# An antibody against a bacterial dehydratase

A lone tryptophan, the only one in the target, lies in a loop at a site it shares with helices and strands. The target is 3-hydroxymyristoyl/3-hydroxydecanoyl-(acyl carrier protein) dehydratase from Bacteroidota, and the binder is an antibody Fv.

Target sequence: MKYIPQGPPFVMIDELLRTGDTETLTAFTVREGHLFVDNGHFTEPGLMENMAQTAAAGMGKKAEDNQEPVRVGFIGAIKNWQLHRLPVIGDTLNTRISVLHQVMNAHIVQAVITCGGAPVAEAEFKIFLQEA

Starting antibody: VH: DVQLQESGPSLVKPSQTLSLTCSVTGDSISRHSWSWIRKFPGNRLEYMGYVLTPYFGYYNPSLKSRISITRDTSKNQYYLDLNSVTTEDTATYYCANRLGRYWGQGTLVTVSA VL: DIVLTQSPATLSVTPGNSVSLSCRASQSVSYSLHWYQQKSHESPRLLIKYASRRASGIPSRFRGRGRGTRFRLSINSVETEDFGMYFCQQVLFALWTFGGGTKLEIK

This is the structural model for those sequences.
Amino acid sequence: MKYIPQGPPFVMIDELLRTGDTETLTAFTVREGHLFVDNGHFTEPGLMENMAQTAAAGMGKKAEDNQEPVRVGFIGAIKNWQLHRLPVIGDTLNTRISVLHQVMNAHIVQAVITCGGAPVAEAEFKIFLQEA
Amino acid sequence: DVQLQESGPSLVKPSQTLSLTCSVTGDSISRHSWSWIRKFPGNRLEYMGYVLTPYFGYYNPSLKSRISITRDTSKNQYYLDLNSVTTEDTATYYCANRLGRYWGQGTLVTVSA
Amino acid sequence: DIVLTQSPATLSVTPGNSVSLSCRASQSVSYSLHWYQQKSHESPRLLIKYASRRASGIPSRFRGRGRGTRFRLSINSVETEDFGMYFCQQVLFALWTFGGGTKLEIK
């Protein structure tokens, strides 16, 4: 999947379920042997990476669908991190990225991870896109 | 066995662009997240950034307008471009995977007139 | 930005003795702190991941502990091969900052 550049064992997203103007939804199942699995749990850095890669995948897909050049972007800030629980091996995570605000080249997005509908983690990301 | 090797100039003049290549053998670069780190004289390490996807990098805010990290999966290489260098950019530059398991040997880059 | 403060800056030790190195974070990084060793003329070597898990091939005399803002790396019965620089790195928030390092040297 060209919007998800990582291969096993460093795959962070199994499927890009939905993209829209302001929303991206992905699925990922936690597997034994994953680089971000420690002591049977998917770690906080893994959750943070899953959120970031979901945001990146959504922006890449949107640019391609609009036949626009993909702009170089970078994550400038992460705030309001909340962890409700660490997932375990076998859990399937759904990650939703919602655009909250866009001011010039800055996108402020909310990331929410759920498992079976229950909350797992949340954060806000500030993403900057460079001019083409 | 995964191996990383930095290559590029050892001397760059102020205001120019520093361009480095990391060549990876033993695995595909698509299987890892890749970063650049530099060590200044005096042993301070600075995380410069990593490639998140082909469309995003994460860059140290102190470098954000000057840095670009890109990759070419067909060559199994990734790259650092650092624009508008000054003598303060003199450092040993390392390529490494994000989790820190694999490191190149490092390349000293001196910025001097 | 998250600042990691390592102490002491230099630690002198006679081989065979044990030492403990400190890393303090300006805000909680949970367990997401790694430790690296760097000897003269070598690349950094990952020692401890996620506060307490030894990386592959790392001797059991290296032990990490801590959570949140306070972390320690212990080296039991220091060997002559252990002298060099030690760095902590946080990997929870996207800056992935390094501490300033502790130099471990022969007394």
């Amino acid at each position: 999947m060209k919007y998800i550049p990582q291969g096993p064992p460093f795959v962070m997203i199994d499927e890009l379920l939905r993209t829209g103007d302001t929303e991206t939804l992905t699925a990922f199942t936690v597997r034994e042997g994953h680089l971000f699995v420690d002591n049977g749990h998917f770690t906080e850095p893994g959750l943070m990476e899953n959120m970031a890669q979901t945001a990146a995948a959504g922006m890449g897909k949107k640019a391609e669908d609009n036949q626009e050049p993909v702009r170089v972007g970078f994550i400038g800030a992460i705030k309001n991190w909340q962890l409700h629980r660490l997932p375990v091996i076998g859990d399937t995570l759904n990650t939703r990225i919602s655009v909250l605000h866009q001011v010039m080249n800055a996108h402020i997005v909310q990331a929410v991870i759920t498992c079976g509908g229950a909350p797992v983690a949340e954060a806000e990301f500030k993403i900057f896109l460079q001019e083409a | 066995d995964v191996q990383l090797q930095e290559s590029g100039p050892s001397l760059v003049k102020p205001s120019q662009t520093l361009s480095l290549t990391c060549s990876v053998t033993g695995d595909s670069i698509s299987r890892h997240s890749w970063s650049w780190i530099r060590k200044f004289p005096g042993n301070r390490l600075e995380y410069m950034g990593y490639v998140l996807t082909p469309y995003f990098g994460y860059y140290n805010p102190s470098l954000k307008s000057r840095i670009s990290i890109t990759r070419d999966t067909s060559k199994n290489q990734y790259y650092l471009d650092l624009n508008s260098v000054t003598t303060e950019d003199t450092a040993t530059y390392y390529c490494a995977n994000r989790l820190g398991r694999y490191w190149g040997q490092g390349t000293l880059v001196t910025v001097s007139a | 930005d998250i600042v990691l403060t390592q102490s002491p800056a230099t630690l002198s030790v006679t081989p065979g003795n044990s030492v403990s190195l400190s890393c303090r974070a300006s805000q909680s990084v949970s367990y997401s702190l790694h430790w690296y060793q760097q000897k003269s003329h070598e690349s950094p070597r990952l020692l401890i991941k996620y506060a307490s898990r030894r990386a592959s091939g790392i001797p059991s005399r290296f032990r990490g502990r801590g959570r949140g803002t306070r972390f320690r790396l212990s080296i039991n019965s220091v060997e002559t091969e252990d002298f060099g620089m030690y760095f902590c790195q946080q990997v929870l928030f996207a800056l992935w900052t390094f501490g300033g390092g502790t130099k471990l040297e022969i007394k």

All structures and outcomes here are computed predictions, untested by experiment. Numbering runs sequentially along each chain, and residues without a heavy-chain or light-chain label are the target's. Each variant is built on and compared with the template, the best design so far, which stays until a variant beats it.

## CDR-H2 and the surrounding loops

Heavy-chain Tyr55 touches Gly60 and Val70 and bonds to Gly73's backbone, while light-chain Ala94 grazes Ile78. What happens to binding with heavy-chain p.Tyr55Asp and light-chain p.Ala94Trp?

Predicted binding is roughly unchanged. The aspartate keeps only Val70, while the tryptophan reaches Met48, Ala52, Ile75, Ile78 and Phe125. Loss and gain may cancel.

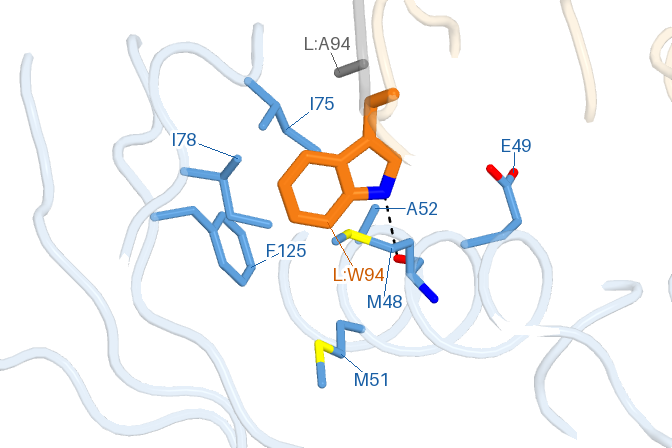
Light-chain p.Ala94Trp near target Met48, Ile75 and Ile78, with the old side chain gray, the new orange and the target blue. The close-ups each come from a single predicted structure, whose polar contacts are dashed; only those that persist from model to model count as bonds in the text.

Heavy-chain Leu52 contacts Ala52, Gln53 and Ile75, heavy-chain Gly57 bonds to Gly73's backbone, and light-chain Phe93 meets Met48 and Trp81. How do heavy-chain p.Leu52Val and p.Gly57Met with light-chain p.Phe93Met affect the bound state?

It is predicted to be destabilised. Heavy-chain Met57 adds Val72 and Ile75, but the shorter valine scarcely reaches its neighbours and light-chain Met93 loses Met48. Thinner hydrophobic packing may be responsible.

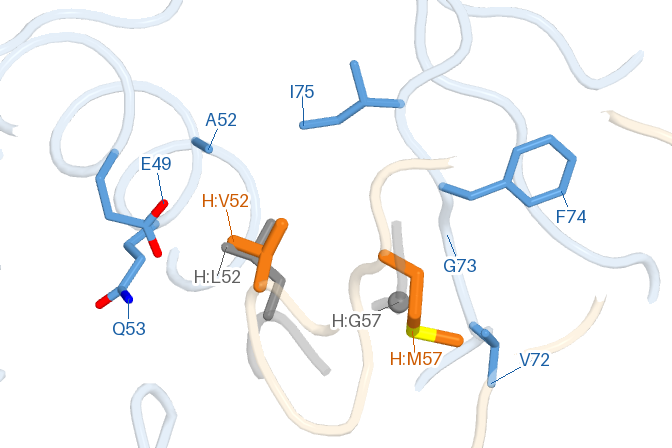
Heavy-chain p.Leu52Val and p.Gly57Met beside target Ala52, Gln53 and Gly73.

Heavy-chain Phe56 nestles among Ala56, Met59, Gly73 and Ile127, and light-chain Leu92 touches Glu44. How does heavy-chain p.Phe56Asn with light-chain p.Leu92Asn compare in affinity?

Its predicted affinity falls far short, and no reliable pose emerges. Both substitutions trade hydrophobic surface for a small amide, a plausible cause.

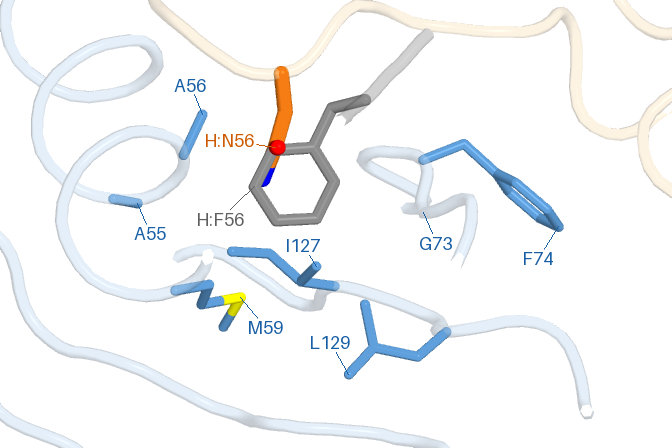
Heavy-chain p.Phe56Asn, overlaid on the earlier pose, near target Ala56, Met59 and Ile127.

Heavy-chain Ser30 brushes Gln6 and Gly7, heavy-chain Arg31 bonds to Pro8's backbone, and heavy-chain Pro54 rests on Pro5. What happens with heavy-chain p.Ser30His, p.Arg31Asn and p.Pro54Leu?

Predicted binding gets much weaker. The histidine bonds to Pro5's backbone and the leucine keeps Pro5, but the asparagine loses Pro8. Losing arginine's reach or proline's rigidity could matter.

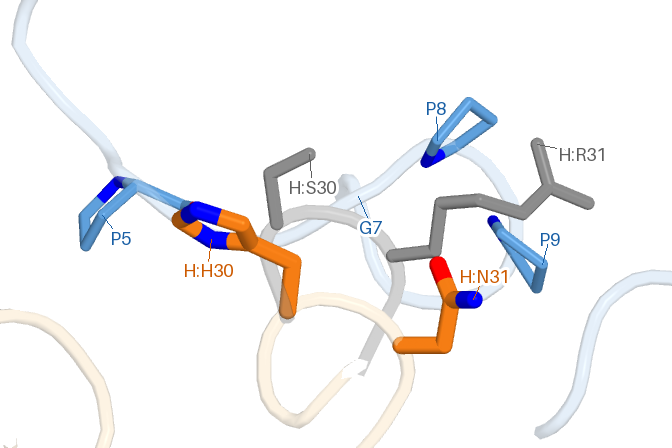
Heavy-chain p.Ser30His and p.Arg31Asn beside target Pro5, Gly7 and Pro8.

Heavy-chain Leu52 and Phe56 both lie against the helix carrying Ala52 and Ala56, and heavy-chain Tyr59 touches Phe74. What do heavy-chain p.Leu52Phe, p.Phe56Ala and p.Tyr59Leu do to the bound state?

The modelled complex is greatly destabilised, its pose uncertain. Alanine may leave a cavity that a ring added elsewhere cannot fill.

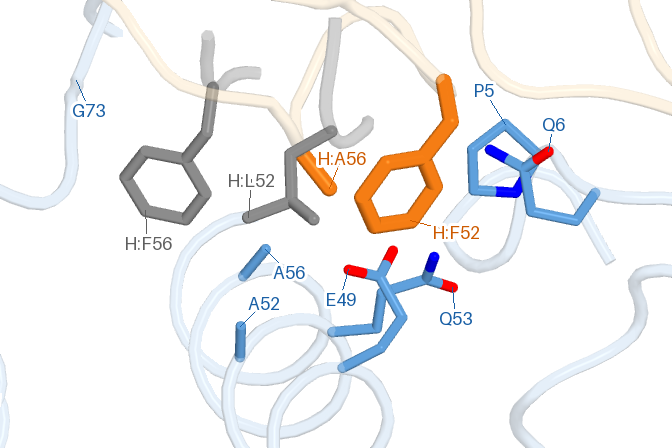
Heavy-chain p.Phe56Ala and p.Leu52Phe, overlaid on the earlier pose, near target Ala52, Gln53 and Ala56.

Heavy-chain Phe56 and Gly57 both contact Gly73. How does a variant with heavy-chain p.Phe56Tyr and p.Gly57Thr compare?

Expected affinity is far below the template's, again without a dependable pose. The tyrosine hydroxyl may suit its nonpolar surroundings poorly, or threonine may strain the loop.

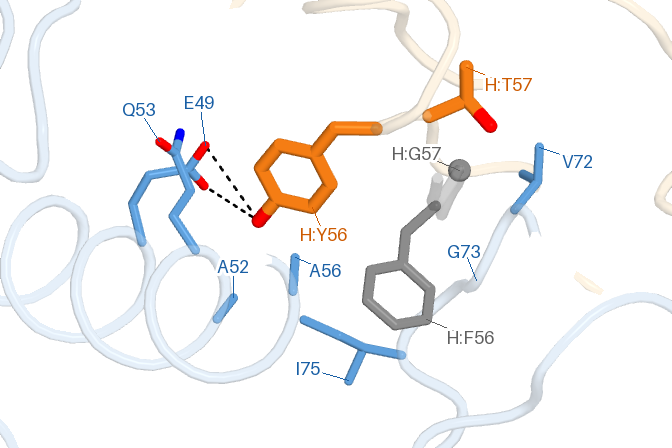
Heavy-chain p.Phe56Tyr and p.Gly57Thr near target Ala56, Gly73 and Ile75.

## The target's strand residues

Heavy-chain Leu52 spans Ala52, Gln53 and Ile75, while light-chain Ala94 hardly reaches Ile78. What happens with heavy-chain p.Leu52Ile and light-chain p.Ala94Leu?

Predicted binding improves greatly, and this becomes the template. The isoleucine keeps Ala52 and Gln53, and the leucine settles against Met48 and Ile78. Heavy-chain Arg71 also bonds to Pro5's backbone, and light-chain Trp96 meets Phe36. Better hydrophobic filling is plausible, though neither substitution is tested alone.

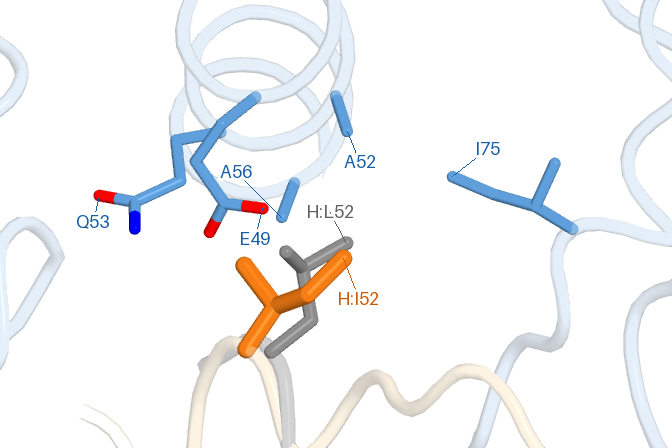
Heavy-chain p.Leu52Ile beside target Ala52, Gln53 and Ile75.

Heavy-chain Tyr55 touches Val70 and, like heavy-chain Gly57, pairs with Gly73's backbone. How do heavy-chain p.Tyr55Arg and p.Gly57Ser affect the bound state?

It is predicted to be destabilised. The arginine keeps Val70, but both backbone bonds disappear, suggesting that the loop slips from the strand.

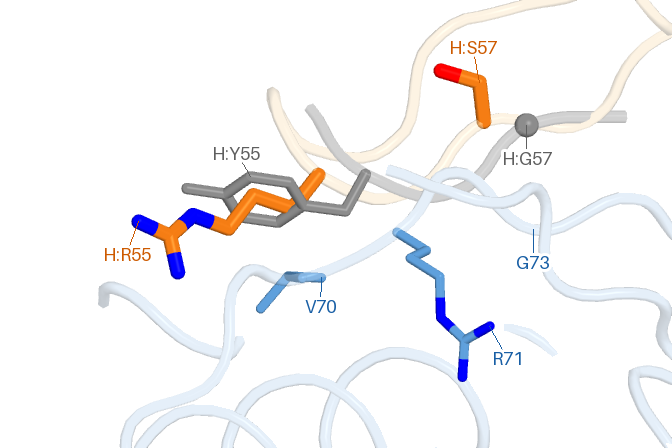
Heavy-chain p.Tyr55Arg and p.Gly57Ser near target Val70 and Gly73.

## The light chain and the Glu44 helix

Heavy-chain His32 skims Gln6, Phe10 and Leu35, heavy-chain Gly57 bonds to Gly73, and light-chain Leu92 now covers Glu44, Met48 and Trp81. How do heavy-chain p.His32Asp and p.Gly57Ser with light-chain p.Leu92Ser compare?

Predicted affinity falls far short. The aspartate remains peripheral and heavy-chain Ser57 bonds to Gly73 and Ile75, but light-chain Ser92 loses its packing, perhaps because it is too small. Heavy-chain Tyr50 also releases Glu49.

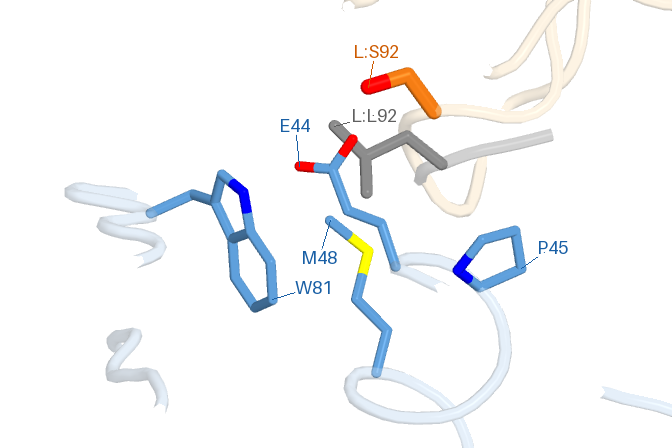
Light-chain p.Leu92Ser beside target Glu44, Met48 and Trp81.

Heavy-chain Tyr55 and Gly57 hold Gly73, while light-chain Phe93 lies on Met48 and Ile78. What happens with heavy-chain p.Tyr55Arg and p.Gly57Ser plus light-chain p.Phe93Ser?

Modelled binding gets much weaker. The pose shifts, and neither serine makes steady contact. The heavy-chain pair alone costs less, so the light-chain ring probably helps anchor the antibody.

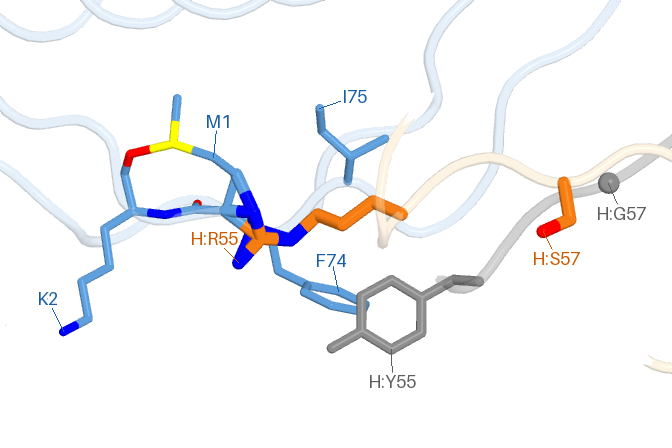
Heavy-chain p.Tyr55Arg and p.Gly57Ser near target Lys2, Phe74 and Ile75, with the old binder overlaid on the new pose.

Heavy-chain Tyr59 touches Phe74, heavy-chain Leu99 meets Leu35 and Phe36, and light-chain Ser32 contacts Pro45. What do heavy-chain p.Tyr59Thr and p.Leu99Ile with light-chain p.Ser32Gln do to the bound state?

The computed complex is strongly destabilised. The threonine largely loses Phe74, yet the isoleucine keeps its partners and the glutamine adds a bond to Glu44. These contacts hardly explain so large a drop.

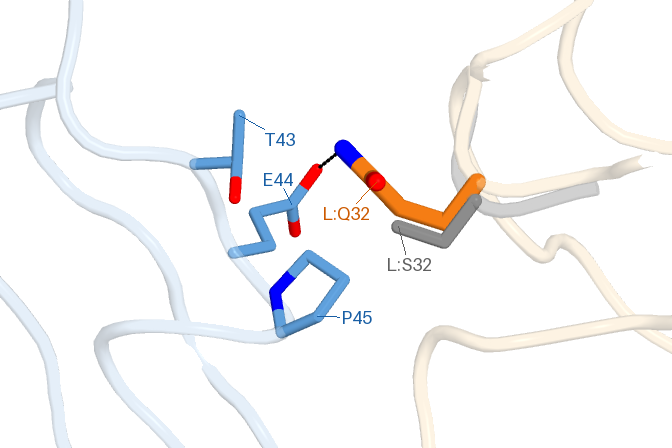
Light-chain p.Ser32Gln beside target Glu44 and Pro45.

Heavy-chain His32 lightly touches Leu35, and light-chain Leu92 covers Glu44, Met48 and Trp81. How does heavy-chain p.His32Asp with just light-chain p.Leu92Ser compare?

Expected affinity falls far short, even with heavy-chain Gly57 retained. Both new residues only graze the target, and neighbouring light-chain contacts with Glu44, Pro45 and Ile78 vanish. The leucine may brace this region.

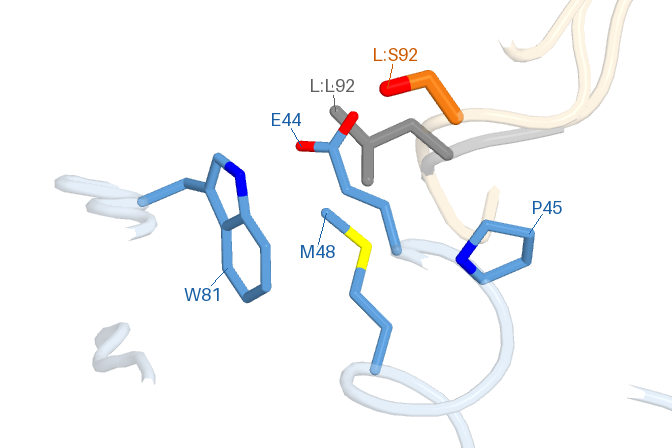
Light-chain p.Leu92Ser near target Pro45, Met48 and Trp81.

Light-chain Leu92 and Phe93 together cover Glu44, Met48, Ile78 and Trp81. What happens with light-chain p.Leu92Ser and p.Phe93Ser?

Predicted binding weakens sharply. Light-chain Val91 gains Pro45, but both serines merely brush the surface, probably leaving the hydrophobic patch uncovered.

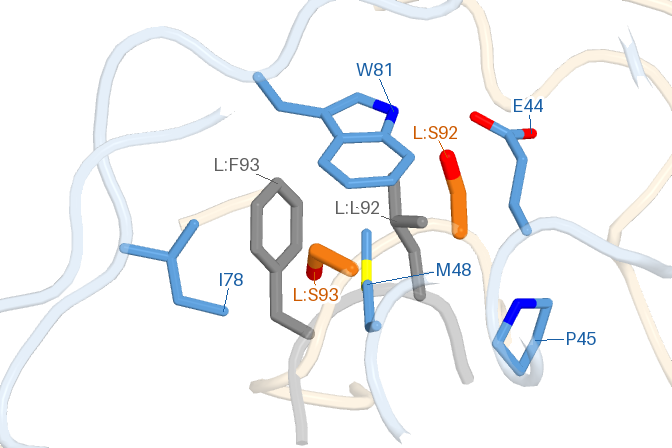
Light-chain p.Leu92Ser and p.Phe93Ser beside target Met48, Ile78 and Trp81.

## The pocket around Ala56

Heavy-chain Ile52 contacts Ala52 and Gln53, heavy-chain Thr53 touches Pro5, and heavy-chain Phe56 now meets Ala56, Gly73, Phe74, Ile75 and Ile127. How do heavy-chain p.Ile52Lys, p.Thr53Ser and p.Phe56Leu affect the bound state?

It is predicted to be destabilised. The serine keeps Pro5, the lysine finds no steady partner, and the leucine gains Ala52 but loses Phe74 and Ile127. Leucine may fill the pocket only partly.

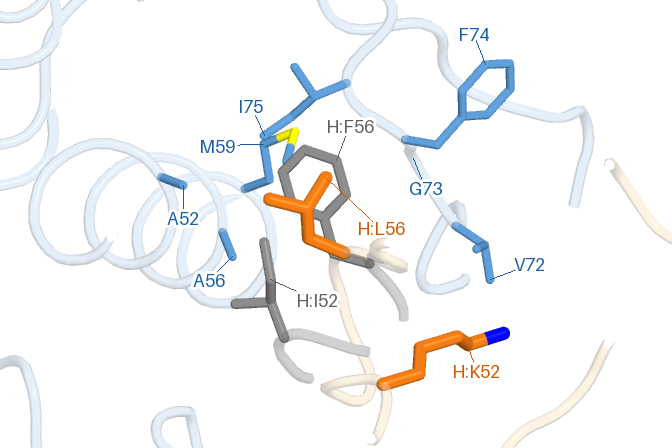
Heavy-chain p.Phe56Leu and p.Ile52Lys near target Ala52, Ala56 and Ile75.

Heavy-chain His32 skims Leu35, heavy-chain Phe56 sits between Ala56 and Ile127, and heavy-chain Tyr58 touches Ile75. How do heavy-chain p.His32Asp, p.Phe56Trp and p.Tyr58Val compare?

This variant outperforms the template in predicted affinity and replaces it. The aspartate rests on Leu35 and the valine keeps Ile75. The tryptophan adds Ala55, Met59, Leu129 and a bond to Arg71's backbone. Its larger ring may fill the pocket better, though the three substitutions share the credit.

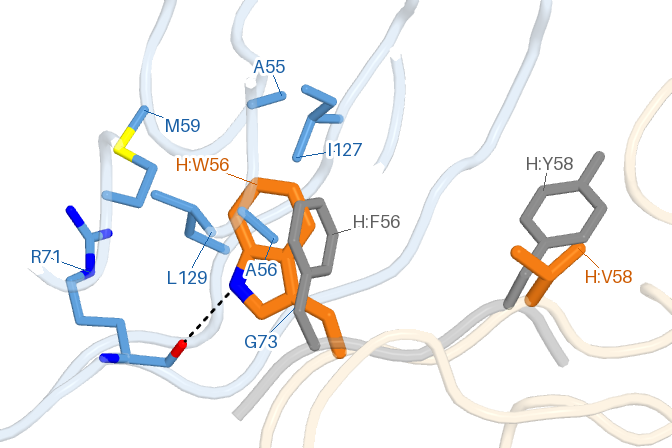
Heavy-chain p.Phe56Trp and p.Tyr58Val near target Met59, Arg71 and Leu129.

Heavy-chain Tyr55 touches Val70 and Val72 and bonds to Gly73, while light-chain Leu92 covers Glu44, Met48 and Trp81. What happens with heavy-chain p.Tyr55His and light-chain p.Leu92Ser?

Predicted binding gets weaker. The histidine loses only Val72, and the serine exchanges its packing for a bond to Glu44, apparently too little compensation.

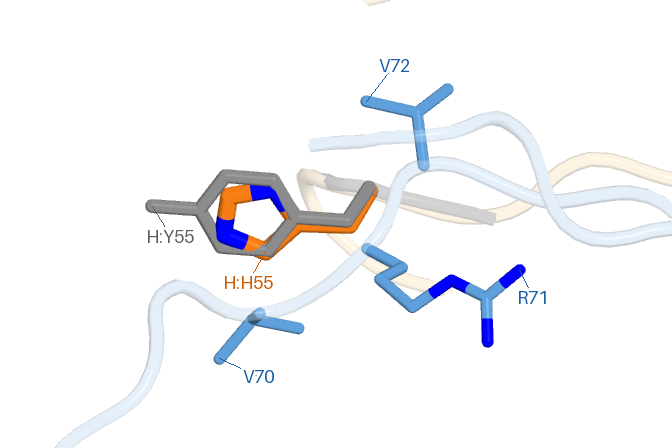
Heavy-chain p.Tyr55His beside target Val70 and Val72.

Heavy-chain Asp32 touches Leu35, and heavy-chain Trp56 fills the pocket from Ala55 to Leu129. What do heavy-chain p.Asp32Met and p.Trp56Gln do to the bound state?

The modelled complex is greatly destabilised. The methionine has no steady contact, the glutamine only grazes Ala56 and Val70, and the backbone pairing with Gly73 disappears. Filling the pocket may hold the loop in place.

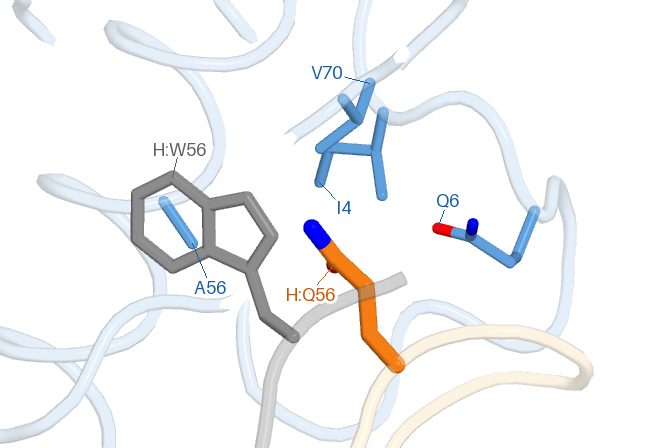
Heavy-chain p.Trp56Gln near target Ala56 and Val70, with the old binder overlaid on the new pose.

## The whole interface

The best design carries heavy-chain p.His32Asp, p.Leu52Ile, p.Phe56Trp and p.Tyr58Val with light-chain p.Ala94Leu. It is predicted to bind far better than the starting antibody, with a confidently modelled interface.

Final antibody: VH: DVQLQESGPSLVKPSQTLSLTCSVTGDSISRDSWSWIRKFPGNRLEYMGYVITPYWGVYNPSLKSRISITRDTSKNQYYLDLNSVTTEDTATYYCANRLGRYWGQGTLVTVSA VL: DIVLTQSPATLSVTPGNSVSLSCRASQSVSYSLHWYQQKSHESPRLLIKYASRRASGIPSRFRGRGRGTRFRLSINSVETEDFGMYFCQQVLFLLWTFGGGTKLEIK

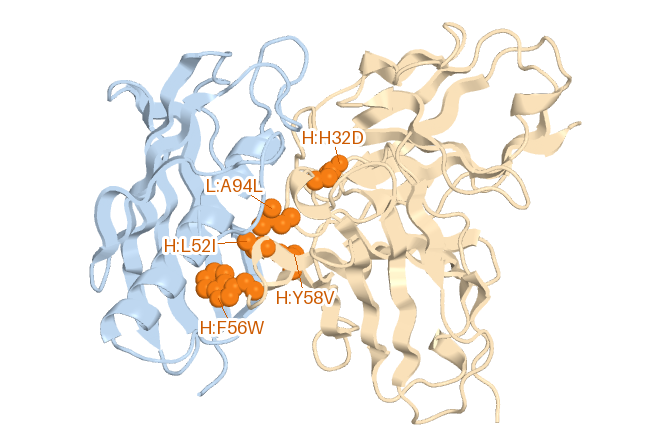
The final complex, target pale blue and binder pale orange, with side chains that differ from the start as orange spheres.

The predictions favor a large, mostly nonpolar ring at heavy-chain 56, with tryptophan filling the pocket of Ala56, Met59, Ile127 and Leu129. Nearby, they favor isoleucine at heavy-chain 52, and heavy-chain Tyr55 and Gly57 pairing with Gly73's backbone. Light-chain Leu92, Phe93 and Leu94 supply hydrophobic cover for Met48, Ile78 and Trp81. Salt bridges from heavy-chain Arg98 to Glu49 and light-chain Arg53 to Asp38 appear in both starting and final designs, but are never tested.

Although most substitutions are judged only in combination, the predictions disfavor small or polar residues at heavy-chain 56 and light-chain 92 and 93, replacing heavy-chain Gly57, and trading hydrophobic packing for a hydrogen bond.